# Fitting a nanobody to a Helicobacter YhcH/YjgK/YiaL protein

A helix-borne tyrosine, offering a ring for packing and a hydroxyl for hydrogen bonding, marked the site on this target, a YhcH/YjgK/YiaL family protein from Helicobacter.

Target sequence: MAVFGKAGALLQVFAPEFFDSLNIDENRAQINPNSVNEEPPNVFEALQYVYPYMLEALTPKSPIHQRILSTKGESKIQITKNIYAIEQSYPLKLESKAFFESHKEFVDFQLIVRGQEYFLIAPSGECTIEEKYDAEKDLLVYKTPNHCSKLFLNAGTLAVFFPQDVHAGGLGLEDFGGATAKKIPEVHKTVLKVPLELFP

Starting nanobody: QVQLQESGGGLVQPGGSLRLSCAASGSISNIQGTGWYRQVPGKERELVATIAVNGYTSFADSARGRFTISRGNAKNTVYLQMNNLKPEDTAVYYCWSIDLFDVESGTWGQGTQVTVSS

In silico complex, binder last:
Amino acid sequence: MAVFGKAGALLQVFAPEFFDSLNIDENRAQINPNSVNEEPPNVFEALQYVYPYMLEALTPKSPIHQRILSTKGESKIQITKNIYAIEQSYPLKLESKAFFESHKEFVDFQLIVRGQEYFLIAPSGECTIEEKYDAEKDLLVYKTPNHCSKLFLNAGTLAVFFPQDVHAGGLGLEDFGGATAKKIPEVHKTVLKVPLELFP
Amino acid sequence: QVQLQESGGGLVQPGGSLRLSCAASGSISNIQGTGWYRQVPGKERELVATIAVNGYTSFADSARGRFTISRGNAKNTVYLQMNNLKPEDTAVYYCWSIDLFDVESGTWGQGTQVTVSS
Repeated sequence: MAVFGKAGALLQVFAPEFFDSLNIDENRAQINPNSVNEEPPNVFEALQYVYPYMLEALTPKSPIHQRILSTKGESKIQITKNIYAIEQSYPLKLESKAFFESHKEFVDFQLIVRGQEYFLIAPSGECTIEEKYDAEKDLLVYKTPNHCSKLFLNAGTLAVFFPQDVHAGGLGLEDFGGATAKKIPEVHKTVLKVPLELFP
Repeated sequence: QVQLQESGGGLVQPGGSLRLSCAASGSISNIQGTGWYRQVPGKERELVATIAVNGYTSFADSARGRFTISRGNAKNTVYLQMNNLKPEDTAVYYCWSIDLFDVESGTWGQGTQVTVSS
């Protein structure tokens, strides 16, 4: 079941106790979002690493923010042993070029850092598979669904897609300045891949 | 509607120390992190250090090892402890807050001057 909203509000929905604990324990200064040796066993522990990474991604002039903005195409960043991010910058495309996909092993945390885009989404049970599961990419590909919901995402917006959430991103060229030939609008984002098994 | 007020700047000799304070007021419950930036006239603002509400900190290379950042007991104040100051640390220092519930409303303080000179 896809959820989306401002990043702070959405994280509070996933782990309300995480935000409550932030106010109680002042010893968390030692948490490192880049610790590749850690293997959090659940989503609450995963947020100890994911939250600082997302905050830094949205902090102007931070090394992570600047790295995302300067990415050409995509770059894989290891966050923990079992959580990674794909930092991306890409031009928006026409809705007619929508590519519908889902994932089995990882939950997508899609965070917009700069720019904006539309997603089309549909429940997997209402979709027809076009390409069988590719285990190396953790990827299922679908024919265009008969009915979709449309999500608007801009800087500071987080969307979370589970395996049942068929989605097509990178859309909105026709809405966000595609008529001006000099500059094709781009979106800069990071997609955290969080193992499905960490969710209850 | 967050308002930030910096203090603690001043004149100090090379090798000295200063402690800057960033006091937040207004709608502070949604602040998720605070950063210290600095600006030399004619240059862009640069990030110095950040502290997230969960305590995670990060530092620019120029500050690493010499500066520390901490949150006060009341949670509405963030401190930048600057040690072993050098002339190149001379700048106006600004704090900035991020609200993950409304990233576009990120707030800057008015700035405090730090001058390191003999």

Numbering runs sequentially along each chain, not by an antibody scheme. The tyrosine, target Y51, met all three CDR loops, while the nanobody's framework lay against target P60, K61 and S62. Each step made substitutions in the incumbent, the best binder so far. All structures and outcomes came from computation, not experiment.

## 1. G33W+G55M+Y56V

Binder G33 grazed target L55, G55 grazed target R28 and A29, and Y56 rested on target I31, P33 and P52. Compared with the incumbent, the variant showed a loss of predicted affinity. It could not be placed reliably, so contacts offered no explanation.

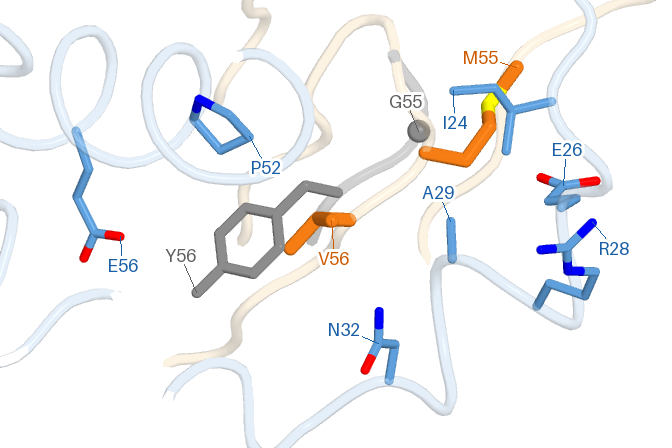
Y56V and G55M near target R28, A29 and P52, with old side chains gray, new ones orange and target residues blue. Each close-up shows one of several predicted models, with close polar atoms joined by dashes; the text follows the consensus of the predictions, so the two can differ.

## 2. S58A+L100Y+F101W

Binder S58 brushed target E56. In CDR3, L100 lay against target Y51 and L55 and shared a backbone hydrogen bond with G8, while binder F101 covered target G8 and A9. Predicted binding stayed about flat, and the incumbent remained. Y100 only grazed target K6, but W101 met target A7 and A9. A new salt bridge from binder R19 to target E26 may have helped offset the lost packing.

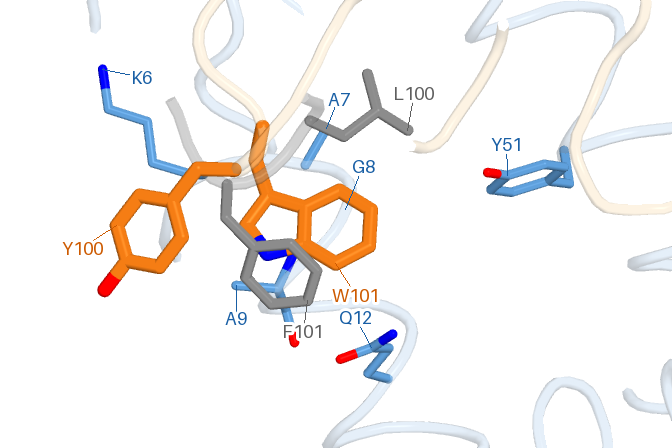
L100Y and F101W near target K6, A7 and A9, with the old binder overlaid on the new pose.

## 3. T50E+W96T+I98M

Binder T50 skimmed target T59, W96 covered target T59 and P60, and I98 met target L55 and L58. Modelled with the target, the variant seemed a far weaker binder. No dependable pose emerged. Losing the broad indole, or placing an acid near target E56, could have been responsible.

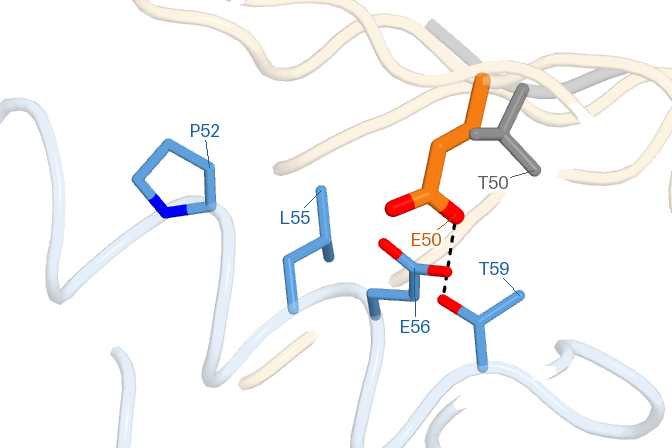
T50E near target E56 and T59.

## 4. N54K+L100F

In CDR2, N54 lay against target L22 and Y51; binder L100 touched target G8, Y51 and L55. The variant was predicted to perform better and became the incumbent. K54 packed against target F18, Q48 and P52 and hydrogen-bonded to S21 and Q48, while binder F100 reached target G8, F19 and L22. Lysine's long stem and polar tip probably suited its mixed surroundings, and phenylalanine its oily ones.

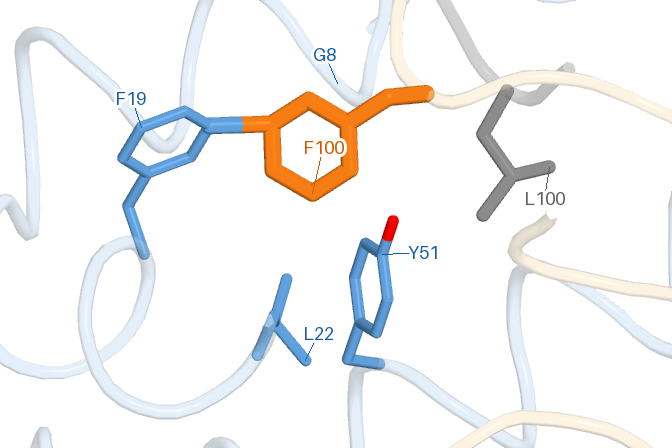
L100F among target G8, F19, L22 and Y51, with the old binder overlaid on the new pose.

## 5. A52G+D102L

Binder A52 rested on target L55, and D102 lightly touched target K6. Relative to the incumbent, the variant showed a large loss of computed affinity. The pose moved, G52 scarcely reached target L55, and L102 only grazed target K6. Removing alanine's methyl may have cost packing and loosened CDR2, though the lost acid could also have mattered.

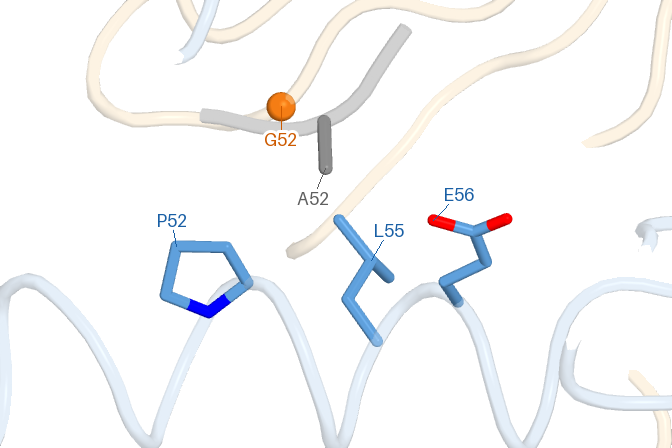
A52G beside target P52, L55 and E56.

## 6. Q32V+T50K

In CDR1, Q32 hydrogen-bonded to target Y51 and lay against it and L55; binder T50 hydrogen-bonded to target E56. Predicted binding fell sharply. The complex was too uncertain to read, but valine has no side-chain hydrogen bonding, and lysine may have been too long for threonine's place.

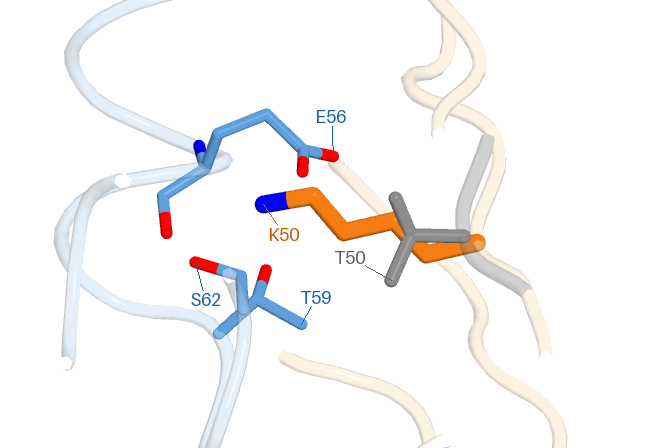
T50K near target E56, T59 and S62, overlaid on the earlier pose.

## 7. N30G+K54N+S58N

Binder N30 hydrogen-bonded to target N23, K54 to target S21 and Q48, and S58 skimmed target E56 and P63. In the model, the variant appeared to bind far more weakly. G30 lost steady contact, N54 fell back to target L22 and Y51, and N58 gained a hydrogen bond to target E56 as binder T50 lost its own. Asparagine probably lacked lysine's reach at position 54.

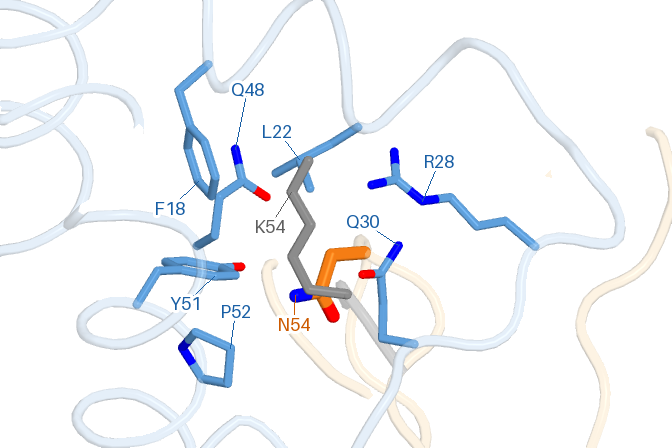
K54N among target F18, L22, Q48 and Y51.

## 8. N30V+G55L

Binder N30 hydrogen-bonded to target N23, and G55 skirted the target loop from R28 to I31. The variant outperformed the incumbent in prediction and replaced it. V30 only brushed target L22 and N23, suggesting that the old bond was dispensable. The binder's new L55 leaned on target Q30, and F100 gained a backbone hydrogen bond with target A7; either might have helped.

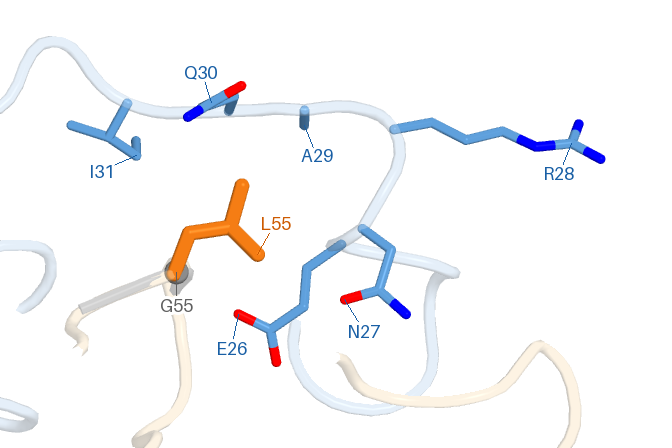
G55L beside target R28, A29, Q30 and I31.

## 9. L55G+F101V+D102A

Binder L55 touched target Q30, F101 covered target G8, A9, Q12 and F19, and D102 formed a salt bridge with target K6. Compared with the incumbent, the variant gained predicted affinity and was carried forward. V101 kept target G8 and F19, and binder W108 met target P60, but the salt bridge and the packing at binder position 55 disappeared. These contacts did not readily explain the gain.

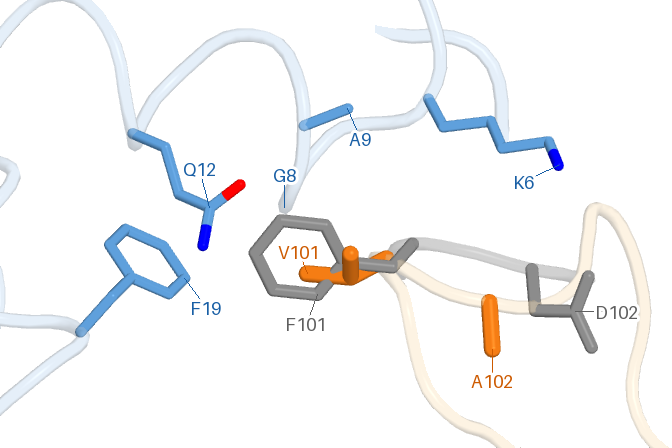
F101V and D102A near target K6, G8 and F19.

## 10. K54V+F100N+A102D

Binder K54 now also formed a salt bridge with target D25, F100 nestled among target A7, Y51, M54, L55 and L58, and A102 grazed target K6. Computed binding dropped steeply. In a shifted pose, V54 touched target F18 and P52 without polar bonds, and N100 left the hydrophobic patch, which probably suited a small amide poorly.

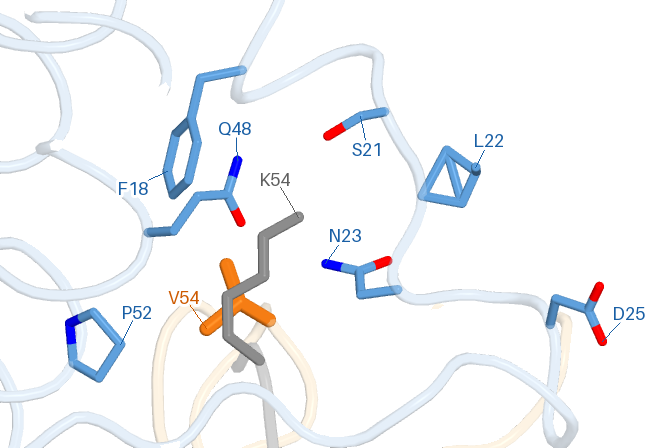
K54V near target F18, D25, Q48 and P52.

## 11. K54E+Y56W+W96V

Binder K54 paired with target D25, Y56 lay on target I31 and E56, and W96 on target T59 and P60. As modelled, this seemed a much weaker binder, with no trustworthy placement. Glutamate may have been repelled by target D25, although either aromatic substitution could have contributed.

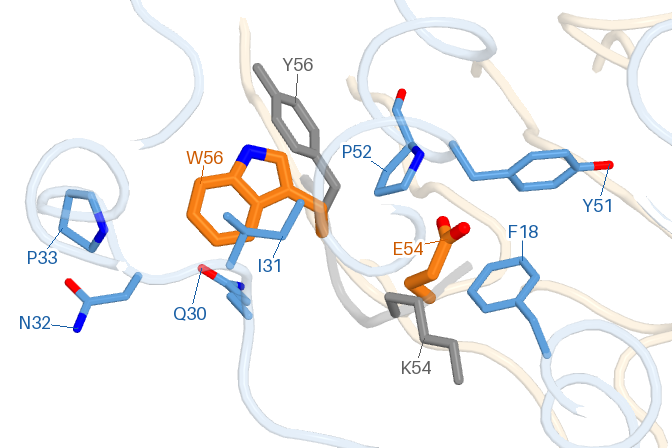
K54E and Y56W near target F18, I31 and P52, overlaid on the earlier pose.

## 12. Q32L+W96T

Binder Q32 engaged target Y51 and L55, while W96 covered target T59 and P60. The variant was predicted to perform far worse than the incumbent. The binder moved: L32 met target G8 and Y51 but hydrogen-bonded only through its backbone, and T96 made no lasting contact. Threonine was probably too small to replace the indole against proline.

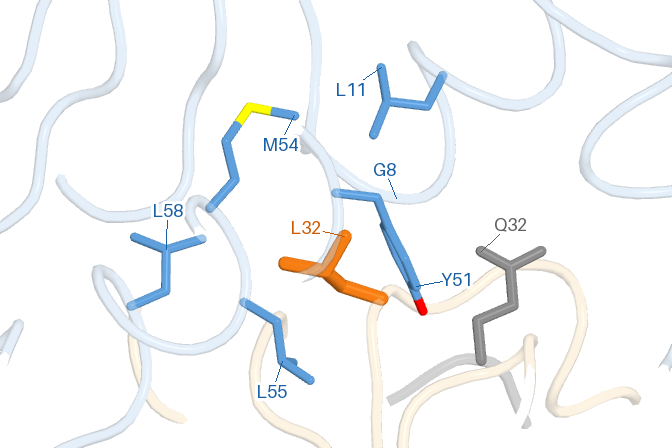
Q32L near target G8, Y51 and L55, with the old binder overlaid on the new pose.

## 13. Q32I+V101Y

Binder Q32 hydrogen-bonded to target Y51, and V101 sat against target G8 and F19. Beside the incumbent, the variant showed a large loss of expected affinity. In an altered pose, I32 held target Y51 through a backbone hydrogen bond, and Y101 found no stable partner. The missing amide was a plausible cause, as was a poor fit for the added ring.

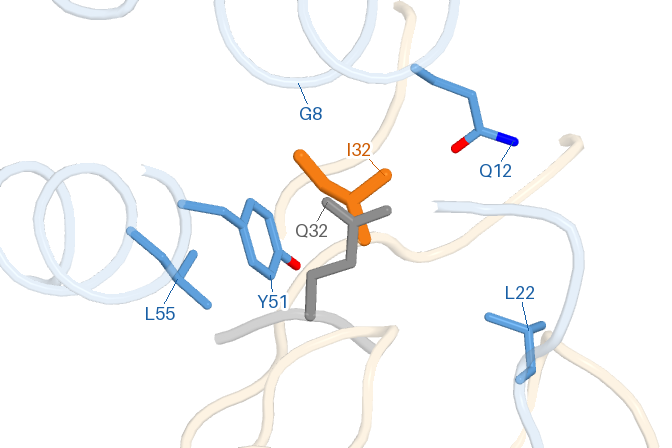
Q32I near target Y51 and L55.

## 14. G55K+E104D

Binder G55 skirted target R28 to I31, and E104 lay along target K6. Predicted binding went down. K55 reached target Q30 and D104 kept target K6, but binder K54 lost its packing against target Q48. The added lysine may have disturbed its neighbour, though the shorter acid could not be excluded.

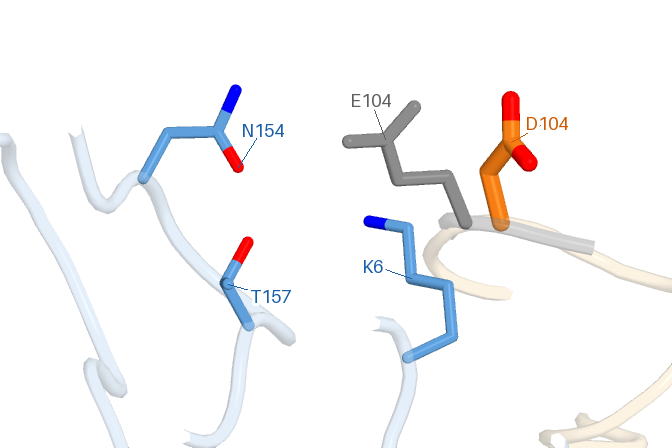
E104D near target K6, N154 and T157.

## 15. V30S+V101A+A102V

Binder V30 brushed target N23, V101 rested on target G8 and F19, and A102 grazed target K6. The modelled variant seemed a stronger binder and became the incumbent. S30 and V102 made little or no contact, but the backbone of A101 hydrogen-bonded to target G8 and Y51. Binder F100 reached target L111, and E104 gained a salt bridge to target K6 and a hydrogen bond to T157. The smaller residue at 101 may have let CDR3 settle closer.

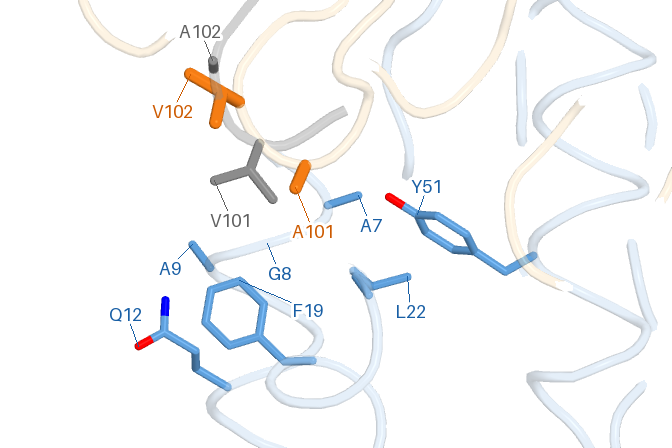
V101A and A102V near target G8, F19 and Y51.

## 16. S30E+G55S+W96L

Binder S30 had no steady partner, G55 shared a backbone hydrogen bond with target Q30, and W96 covered target T59 and P60. In prediction, the variant performed far worse. The pose changed, E30 remained unengaged, S55 lost the backbone bond, and L96 kept only target P60. Glycine's flexibility or tryptophan's breadth may have been needed to seat the binder.

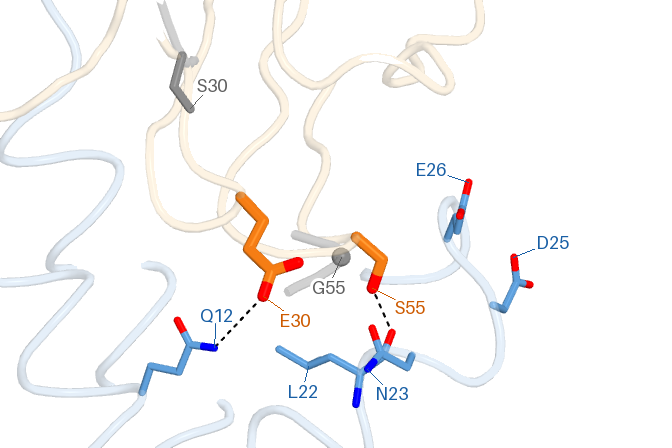
G55S and S30E near target N23, D25 and E26, with the old binder overlaid on the new pose.

## 17. G35E+K54R

Binder G35 skimmed target T59; K54 lay against target F18, Q48 and P52 and hydrogen-bonded to S21 and E26. Compared with the incumbent, the variant lost much predicted affinity, and its pose was unresolved. Glutamate may have crowded the space at 35, so arginine could not be judged separately.

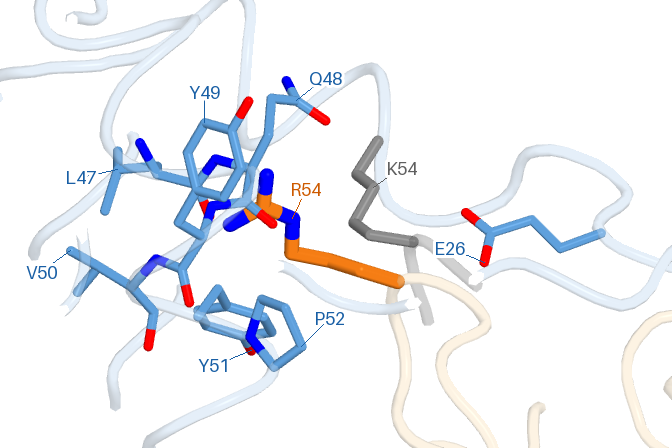
K54R near target E26, Q48 and P52, overlaid on the earlier pose.

## 18. G35D+A52D+E104R

Binder G35 lay near target T59, A52 against target P52 and L55, and E104 paired with target K6. Expected binding fell far below the incumbent's. No reliable complex emerged, but acids in close quarters and an arginine facing lysine were plausible penalties.

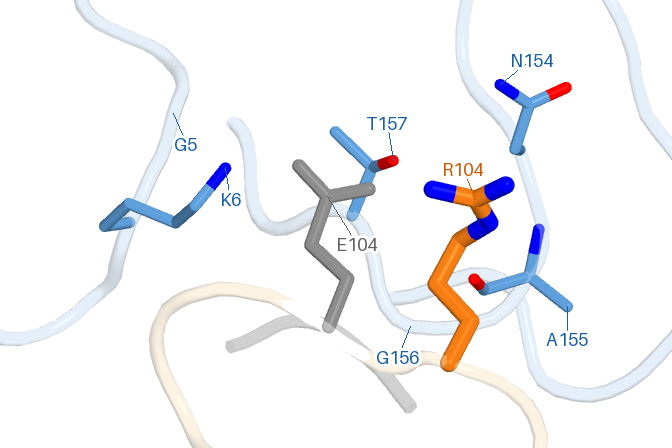
E104R near target K6, G156 and T157, overlaid on the earlier pose.

## What the target wanted

The best design came from step 15 and was predicted to bind far better than the start, with a confidently modelled interface. Steps 4, 8, 9 and 15 together left N30S+N54K+L100F+F101A+D102V.

Final nanobody: QVQLQESGGGLVQPGGSLRLSCAASGSISSIQGTGWYRQVPGKERELVATIAVKGYTSFADSARGRFTISRGNAKNTVYLQMNNLKPEDTAVYYCWSIDFAVVESGTWGQGTQVTVSS

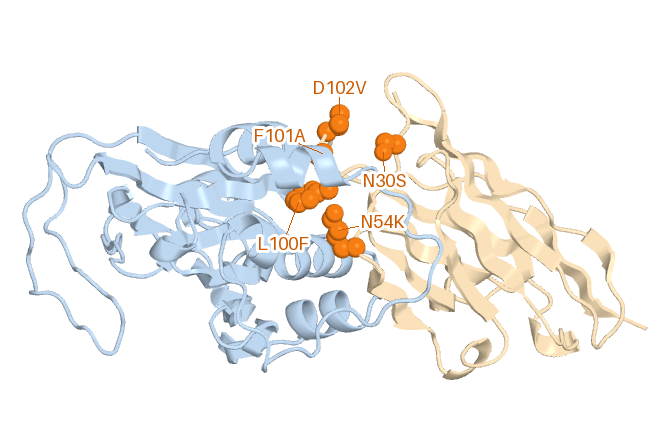
The final complex, with the target pale blue, the binder pale orange and side chains that differ from the start as orange spheres.

Because substitutions came in groups, preferences at single positions remained inferences. The predictions favored binder Q32's amide at target Y51, F100's hydrophobic ring among target Y51, M54, L55, L58 and L111, and W96's broad face on target T59 and P60. They also favored a long, amine-tipped K54 near target F18, S21 and Q48, and an acidic E104 beside target K6. In the framework, Y37 and E44 held target P60 and K61 but were never varied.

Between these anchors, the predictions favored small binder residues: G35, T50 by target E56, A52 against target P52 and L55, and G55 and A101 bonding through their backbones. They disfavored designs that put charge at binder positions 35, 50 or 52, made Q32 aliphatic, shrank W96, or gave up K54 or F100.